Interviewer: What is the target?

Designer: An integrase catalytic domain-containing protein from Streptococcus, possibly just one domain of it. The site combines aromatic and aliphatic side chains on helices with a lysine-rich loop.

Interviewer: The target sequence is: MLYPRKEKAKKKHASPNFKPAGKSIEERPTSINNRENIGDFEIDTVIQTRAKNECLLTLTDRRSRYQIIRLIPYKSASSVNKSLKTILRDYQINSITADNGTEFSCLAEGFAPDYIYYAHPYSSWERGTNENHNRLIRRWLPKGSKNATQQQVAFIENWINHYPKKLLRYKSPKEFLQTG

The starting 72-residue minibinder is: SLLNRLISALSEPLSPRMSDVLDRIFEAMGGNADLEPATEEDLAREQRLLARLQGELGELEEEQRREREARQ

Predicted starting complex, target first:
Amino acid sequence: MLYPRKEKAKKKHASPNFKPAGKSIEERPTSINNRENIGDFEIDTVIQTRAKNECLLTLTDRRSRYQIIRLIPYKSASSVNKSLKTILRDYQINSITADNGTEFSCLAEGFAPDYIYYAHPYSSWERGTNENHNRLIRRWLPKGSKNATQQQVAFIENWINHYPKKLLRYKSPKEFLQTG
Amino acid sequence: SLLNRLISALSEPLSPRMSDVLDRIFEAMGGNADLEPATEEDLAREQRLLARLQGELGELEEEQRREREARQ
């Protein structure tokens, strides 16, 4: 609106025809595939109900299962990127893996595209992604429940990150980050 | 909602009985967090457990309410 056409807008954004900046998941290093390091995150959105366009943005560390959860007003690239900018001030993130949702089409505006990986529907994304984190959120916010408040989202995030997990030798994700 | 009830309960000092019920609810909510596929029987068992714990929580909430009113 007040955004002053920097390039003076001579070019059209043909978003349906553009592939977002970043790499295919086939280019993701083996160390990330094997969950060897902290800092390699999967980004996702979780839709609760159709009250408004609000949804949850999640980033989940592939090794520690540490989860960052934010309530965002729209399932849109703009809302995702605005939230991601704030997250990047508080967290060390080395890579982001996403599906090809349009809400992730502009991640490169805030994160280095050399470390963004886009999954395919039939690729390791489905098998390499820990769907339990969405299931844990769903335990608190079942399908059909009202949209969560910011306080509820913070509660769920804290609970997930302090819940002992067998795969971490019963350390919580937060404890695992502190000790490994 | 259960979530709001737990947030409210945690805003006050916890009796040992309330702390135990909350711990068991938190444990039950984590259930099969470690990714084994859940059977229909596993899910039903978890639902029955949570329903029972929510009932215990309700009894403790009512006791707290009555104690608060009695102190006034």

How do they meet?

Designer: The binder's first helix lies against target W140 and F155, its second against W159, and the following loop reaches K166. Every residue we mention above 100 is the target's, and the rest are the binder's. All structures and binding effects here are inferred by computation, not observed.

Interviewer: True or false: N4->L, M29->E and L35->Y together weaken binding.

Designer: True, predicted binding is far weaker, with no reliable pose. In the parent, our best design so far, N4 hydrogen-bonds to target Q152, L35 touches N132, and M29 rests against R139, W140 and W159. A charge beside those tryptophans may be costly, but the substitutions aren't separated.

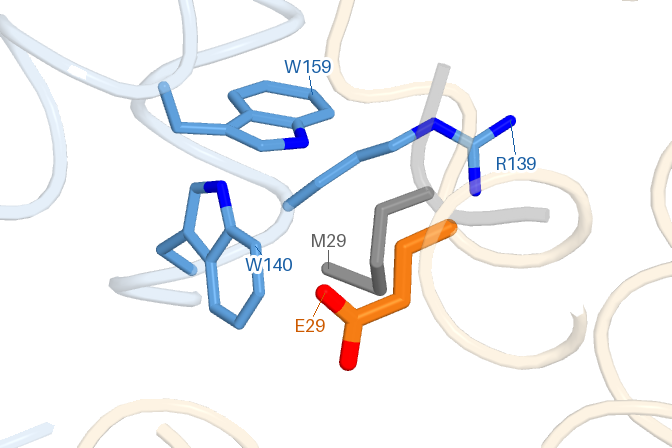
M29->E on the parent's pose, with the old side chain gray, the new one orange, and target R139, W140 and W159 blue. Each close-up shows one of several predicted models, with close polar atoms joined by dashes; only those that persist from model to model count as bonds in the text.

Interviewer: True or false: L6->M, F26->W and E46->R would boost affinity.

Designer: True, predicted affinity rises, and this mutant becomes the parent. M6 keeps the first helix's contacts with target W140 and F155. In the second helix, W26 trades those same two residues for H162 and Y163, keeping W159 and adding a backbone hydrogen bond to it. Its larger ring may suit that aromatic patch. In the third helix, R46 replaces a salt bridge to target R139 with packing between like charges. No single substitution can take the credit.

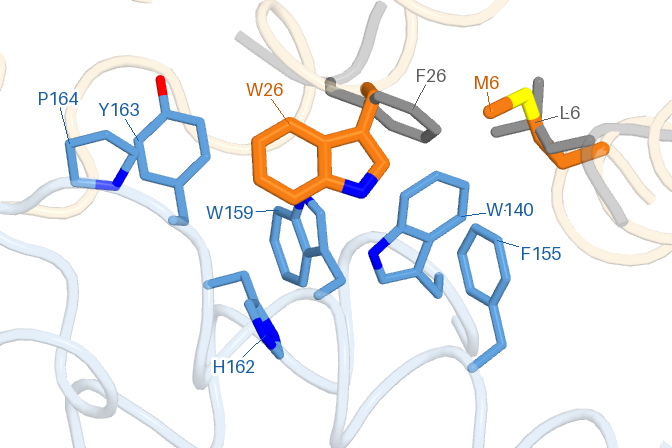
F26->W and L6->M with target W140, F155, W159, H162 and Y163.

Interviewer: Assuming the P37->D mutant were built, would it beat the parent?

Designer: Probably not; it is predicted to fall far short. Loop residue P37 has no steady target contact, yet the mutant has no dependable pose. The contacts don't explain this.

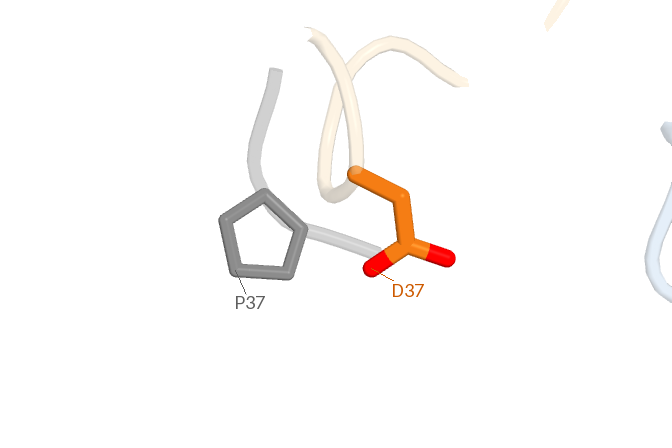
P37->D on the parent's pose, with no target residue close enough to draw.

Interviewer: True or false: L3->I, D34->E and L35->G make a weaker binder.

Designer: True, far weaker in the prediction, and its placement is uncertain. The parent's L3 nestles among target W140, L141, Q152, F155 and I156, D34 hydrogen-bonds to the K166 backbone, and L35 has no lasting contact. Altered branching, a longer acid or a floppier loop could each disturb the fit.

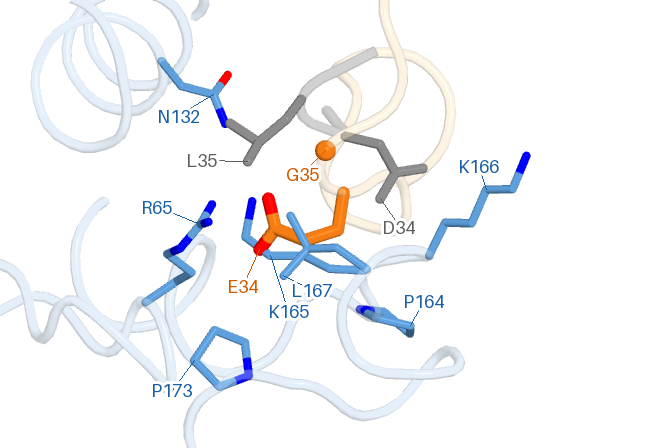
D34->E and L35->G on the parent's pose, near target N132, K165, K166 and L167.

Interviewer: True or false: G31->E would raise affinity.

Designer: True, computed affinity goes up, and E31 is carried forward. This loop position makes the same backbone hydrogen bonds to target R139 and Y163 as before, while W26 gains contact with P164. Glutamate may steady the loop or complement the nearby positive charge, though no new salt bridge appears.

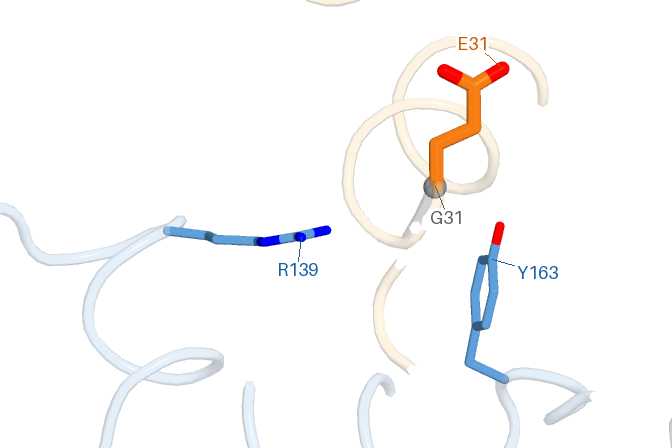
G31->E with target R139 and Y163.

Interviewer: Would a mutant with L3->M and E31->D outdo this parent?

Designer: Probably not; expected binding is much poorer, with no convincing pose. Methionine may fit L3's hydrophobic niche less well, or aspartate may distort the backbone that E31 presents to target R139 and Y163.

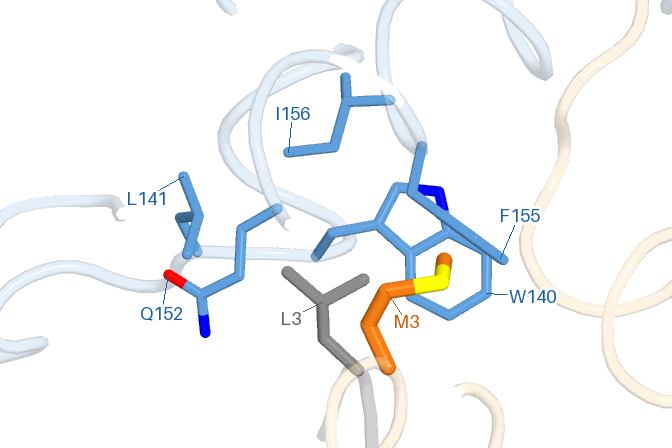
L3->M on the parent's pose, among target W140, L141, Q152, F155 and I156.

Interviewer: True or false: D34->H weakens binding.

Designer: True, modelled binding drops sharply, leaving no trustworthy pose. D34 lies along target K165, K166 and L167 and hydrogen-bonds to the backbone of the latter two. As a lone substitution, this suggests that a small acid suits the lysine-rich loop better than a bulkier, mostly neutral ring.

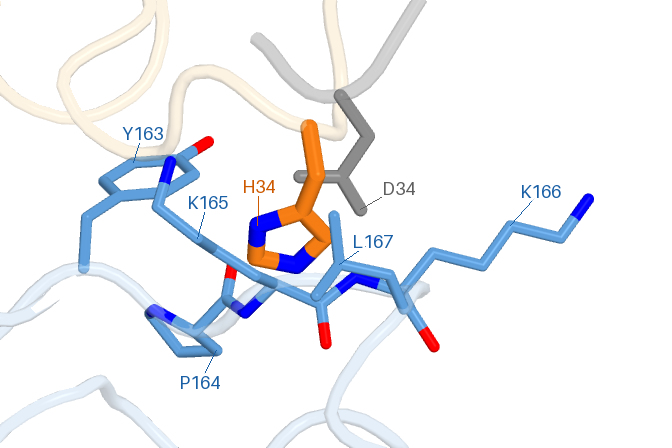
D34->H on the parent's pose, beside target K165, K166 and L167.

Interviewer: True or false: P37->D would boost affinity in the parent carrying E31.

Designer: False; predicted affinity stays about level, so the parent stands. Neither proline nor aspartate holds a target contact here. The same substitution was very damaging before, so its effect apparently depends on the surrounding loop.

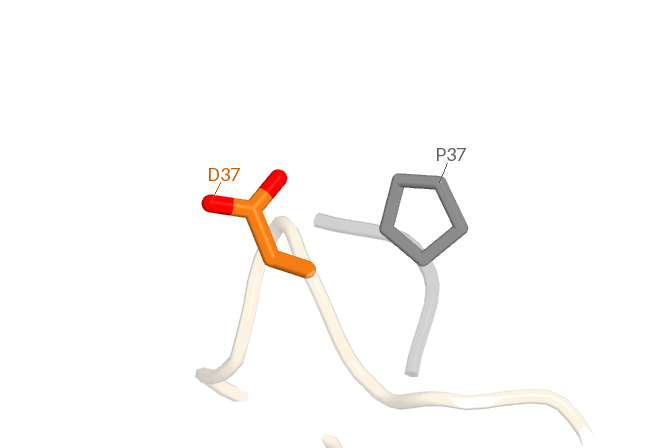
P37->D with the parent laid onto the mutant's pose and no target residue close enough to draw.

Interviewer: If built, would a mutant with I7->T, M29->D and E36->H bind better?

Designer: Probably not; it is predicted to trail badly, without a clear pose. E36 only grazes target R135, but I7 presses against Q151, Q152 and F155, and M29 against R139, W140 and W159. Making both of those hydrophobic side chains smaller and polar plausibly costs packing.

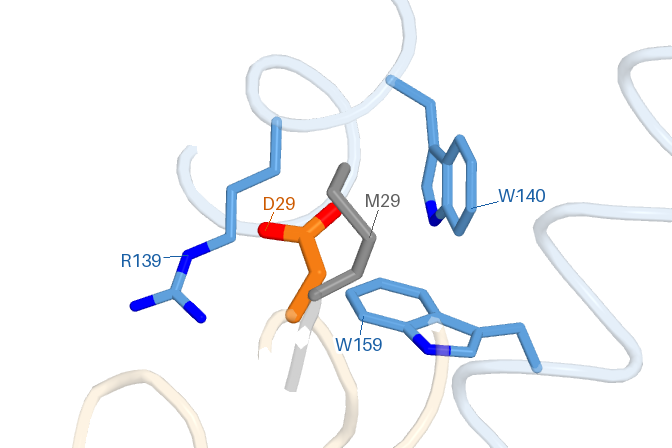
M29->D on the parent's pose, with target R139, W140 and W159.

Interviewer: True or false: E31->D with N32->E makes a weaker binder.

Designer: True, much weaker as modelled. D31 loses the backbone hydrogen bonds to target R139 and Y163 and only brushes Y163. Position 32 swaps faint contacts with R135 and R139 for faint ones with Y163, K166 and Y170, and D34 loses its packing against K166. The loop seems to shift, though either substitution could be responsible.

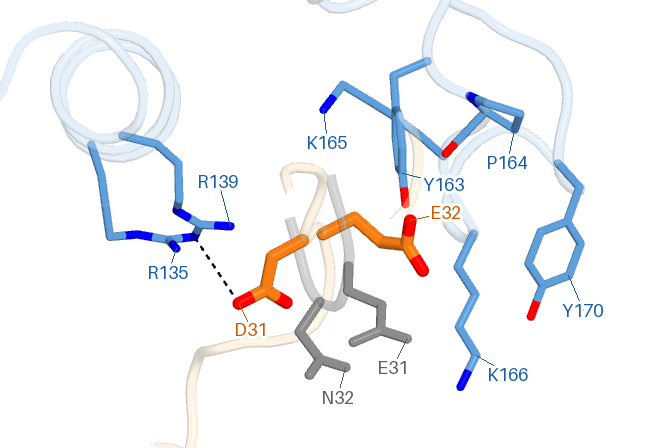
N32->E and E31->D with target R135, R139, Y163, K166 and Y170.

Interviewer: True or false: L2->W and W26->R would increase affinity.

Designer: False; expected affinity falls steeply, and no credible pose emerges. L2 leans on target W140, while W26 spans W159, H162, Y163 and P164. Arginine may be a poor replacement for that broad ring, and tryptophan could crowd position 2.

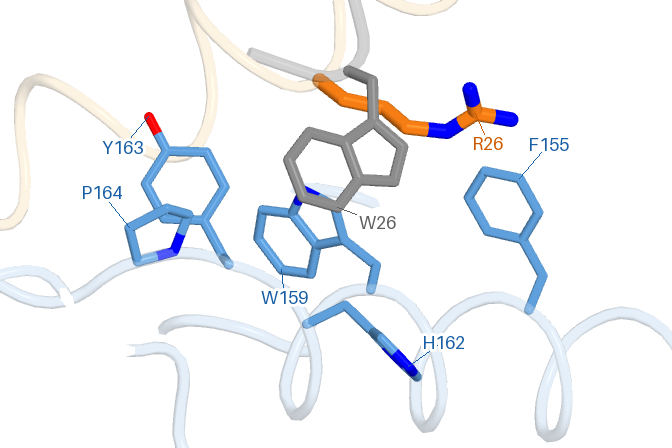
W26->R on the parent's pose, with target W159, H162, Y163 and P164.

Interviewer: Assuming L35->D and P37->D were combined, would that beat the parent?

Designer: Most likely, yes, by the prediction, and it becomes the parent. L35 only skimmed target R135, and neither new aspartate makes a steady contact. D34 gives up packing against K166 and now has a salt bridge with K165. Since P37->D alone was neutral in the same parent, L35->D seems to matter, alone or in combination. Extra negative charge near a basic surface may help, but direct contacts don't establish that.

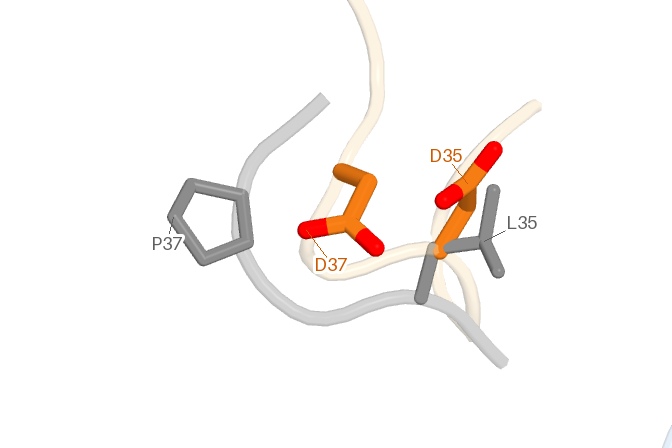
L35->D and P37->D, with no target residue close enough to draw.

Interviewer: True or false: W26->V, A33->E and D34->T weaken binding.

Designer: True, computed binding is weaker. V26 keeps target W159 but loses H162, Y163 and P164. T34 loses the K165 salt bridge and only grazes N132 and R135. E33 exchanges a backbone hydrogen bond to N132 for contacts with Y163 and K165 and a bond to the K166 backbone. These and other gains nearby apparently don't cover the losses.

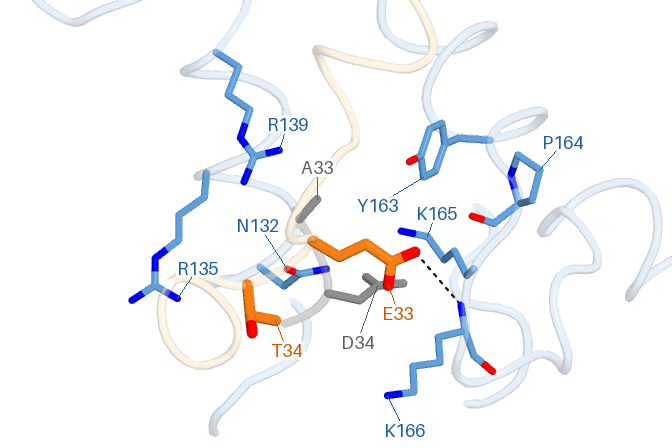
A33->E and D34->T with target N132, R135, Y163, K165 and K166.

Interviewer: True or false: M6->R and G30->W would boost affinity.

Designer: False; predicted affinity plunges, and the pose is unresolved. Arginine puts a charge where M6 meets target W140 and F155. G30 lightly touches R139, W159 and Y163, where a tryptophan may not have room.

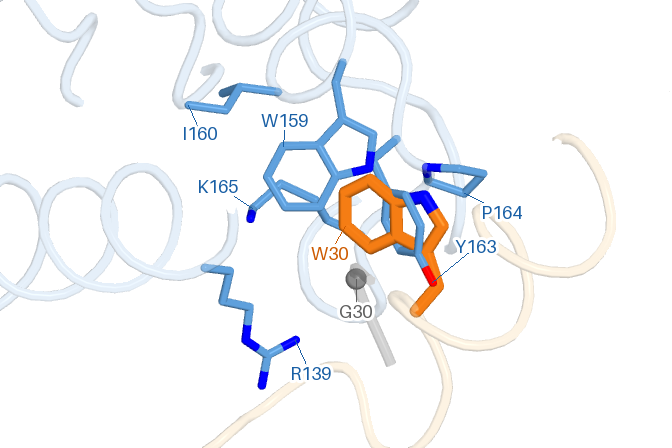
G30->W on the parent's pose, near target R139, W159, I160 and Y163.

Interviewer: Would a mutant with L3->Q, I7->L and D34->I surpass the parent?

Designer: Probably not; modelled binding is far poorer, with no settled placement. Glutamine brings polarity into L3's hydrophobic niche, leucine reshapes the side chain facing target F155, and isoleucine cannot form D34's salt bridge to K165. Any of these could contribute.

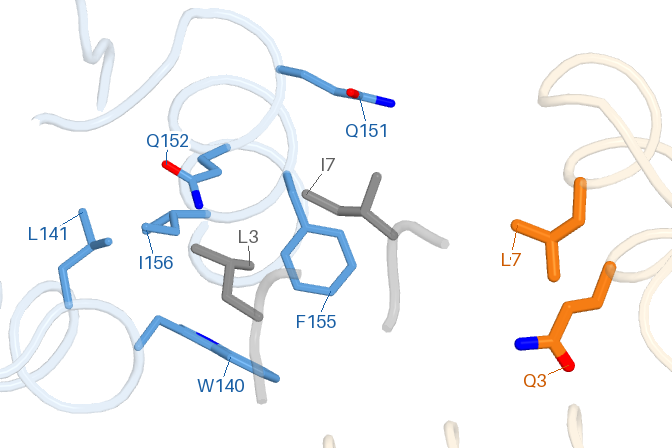
L3->Q and I7->L on the parent's pose, with target W140, Q151, Q152, F155 and I156.

Interviewer: True or false: I7->N, E31->K and D34->L make a weaker binder.

Designer: True, it is expected to be far weaker, and it cannot be placed reliably. Asparagine may weaken I7's packing against target F155, lysine brings positive charge to where E31 bonds with R139, and leucine removes the acid paired with K165.

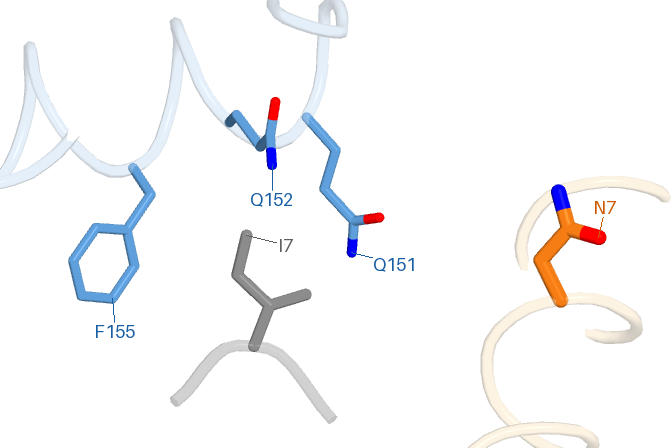
I7->N on the parent's pose, with target Q151, Q152 and F155.

Interviewer: Which design ranks highest overall?

Designer: The one carrying L6->M, F26->W, G31->E, L35->D, P37->D and E46->R. It is predicted to bind far better than the start, with a confidently modelled interface.

Its sequence is: SLLNRMISALSEPLSPRMSDVLDRIWEAMGENADDEDATEEDLARRQRLLARLQGELGELEEEQRREREARQ

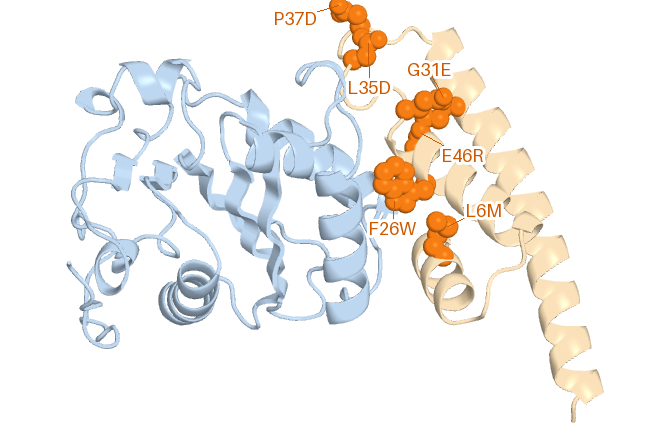
The final complex, with the target pale blue, the binder pale orange, and side chains that differ from the start as orange spheres.

Interviewer: What does this target want from a binder?

Designer: The predictions favor a hydrophobic helix face, here L2, L3, M6, I7 and L10, against target W140 and F155, with N4 hydrogen-bonding to Q152. On the second helix they favor a broad aromatic at 26, beside target W159 and Y163, and methionine at 29, against W140 and W159. In the loop they favor glutamate at 31, its backbone bonded to target R139 and Y163, aspartate at 34 beside K165, and the aspartate pair at 35 and 37.

They disfavor histidine at 34, along with polar or charged replacements in the hydrophobic contacts, bulk at 30, and even conservative swaps at 3 and 31, although those latter warnings rest on mutants with several substitutions.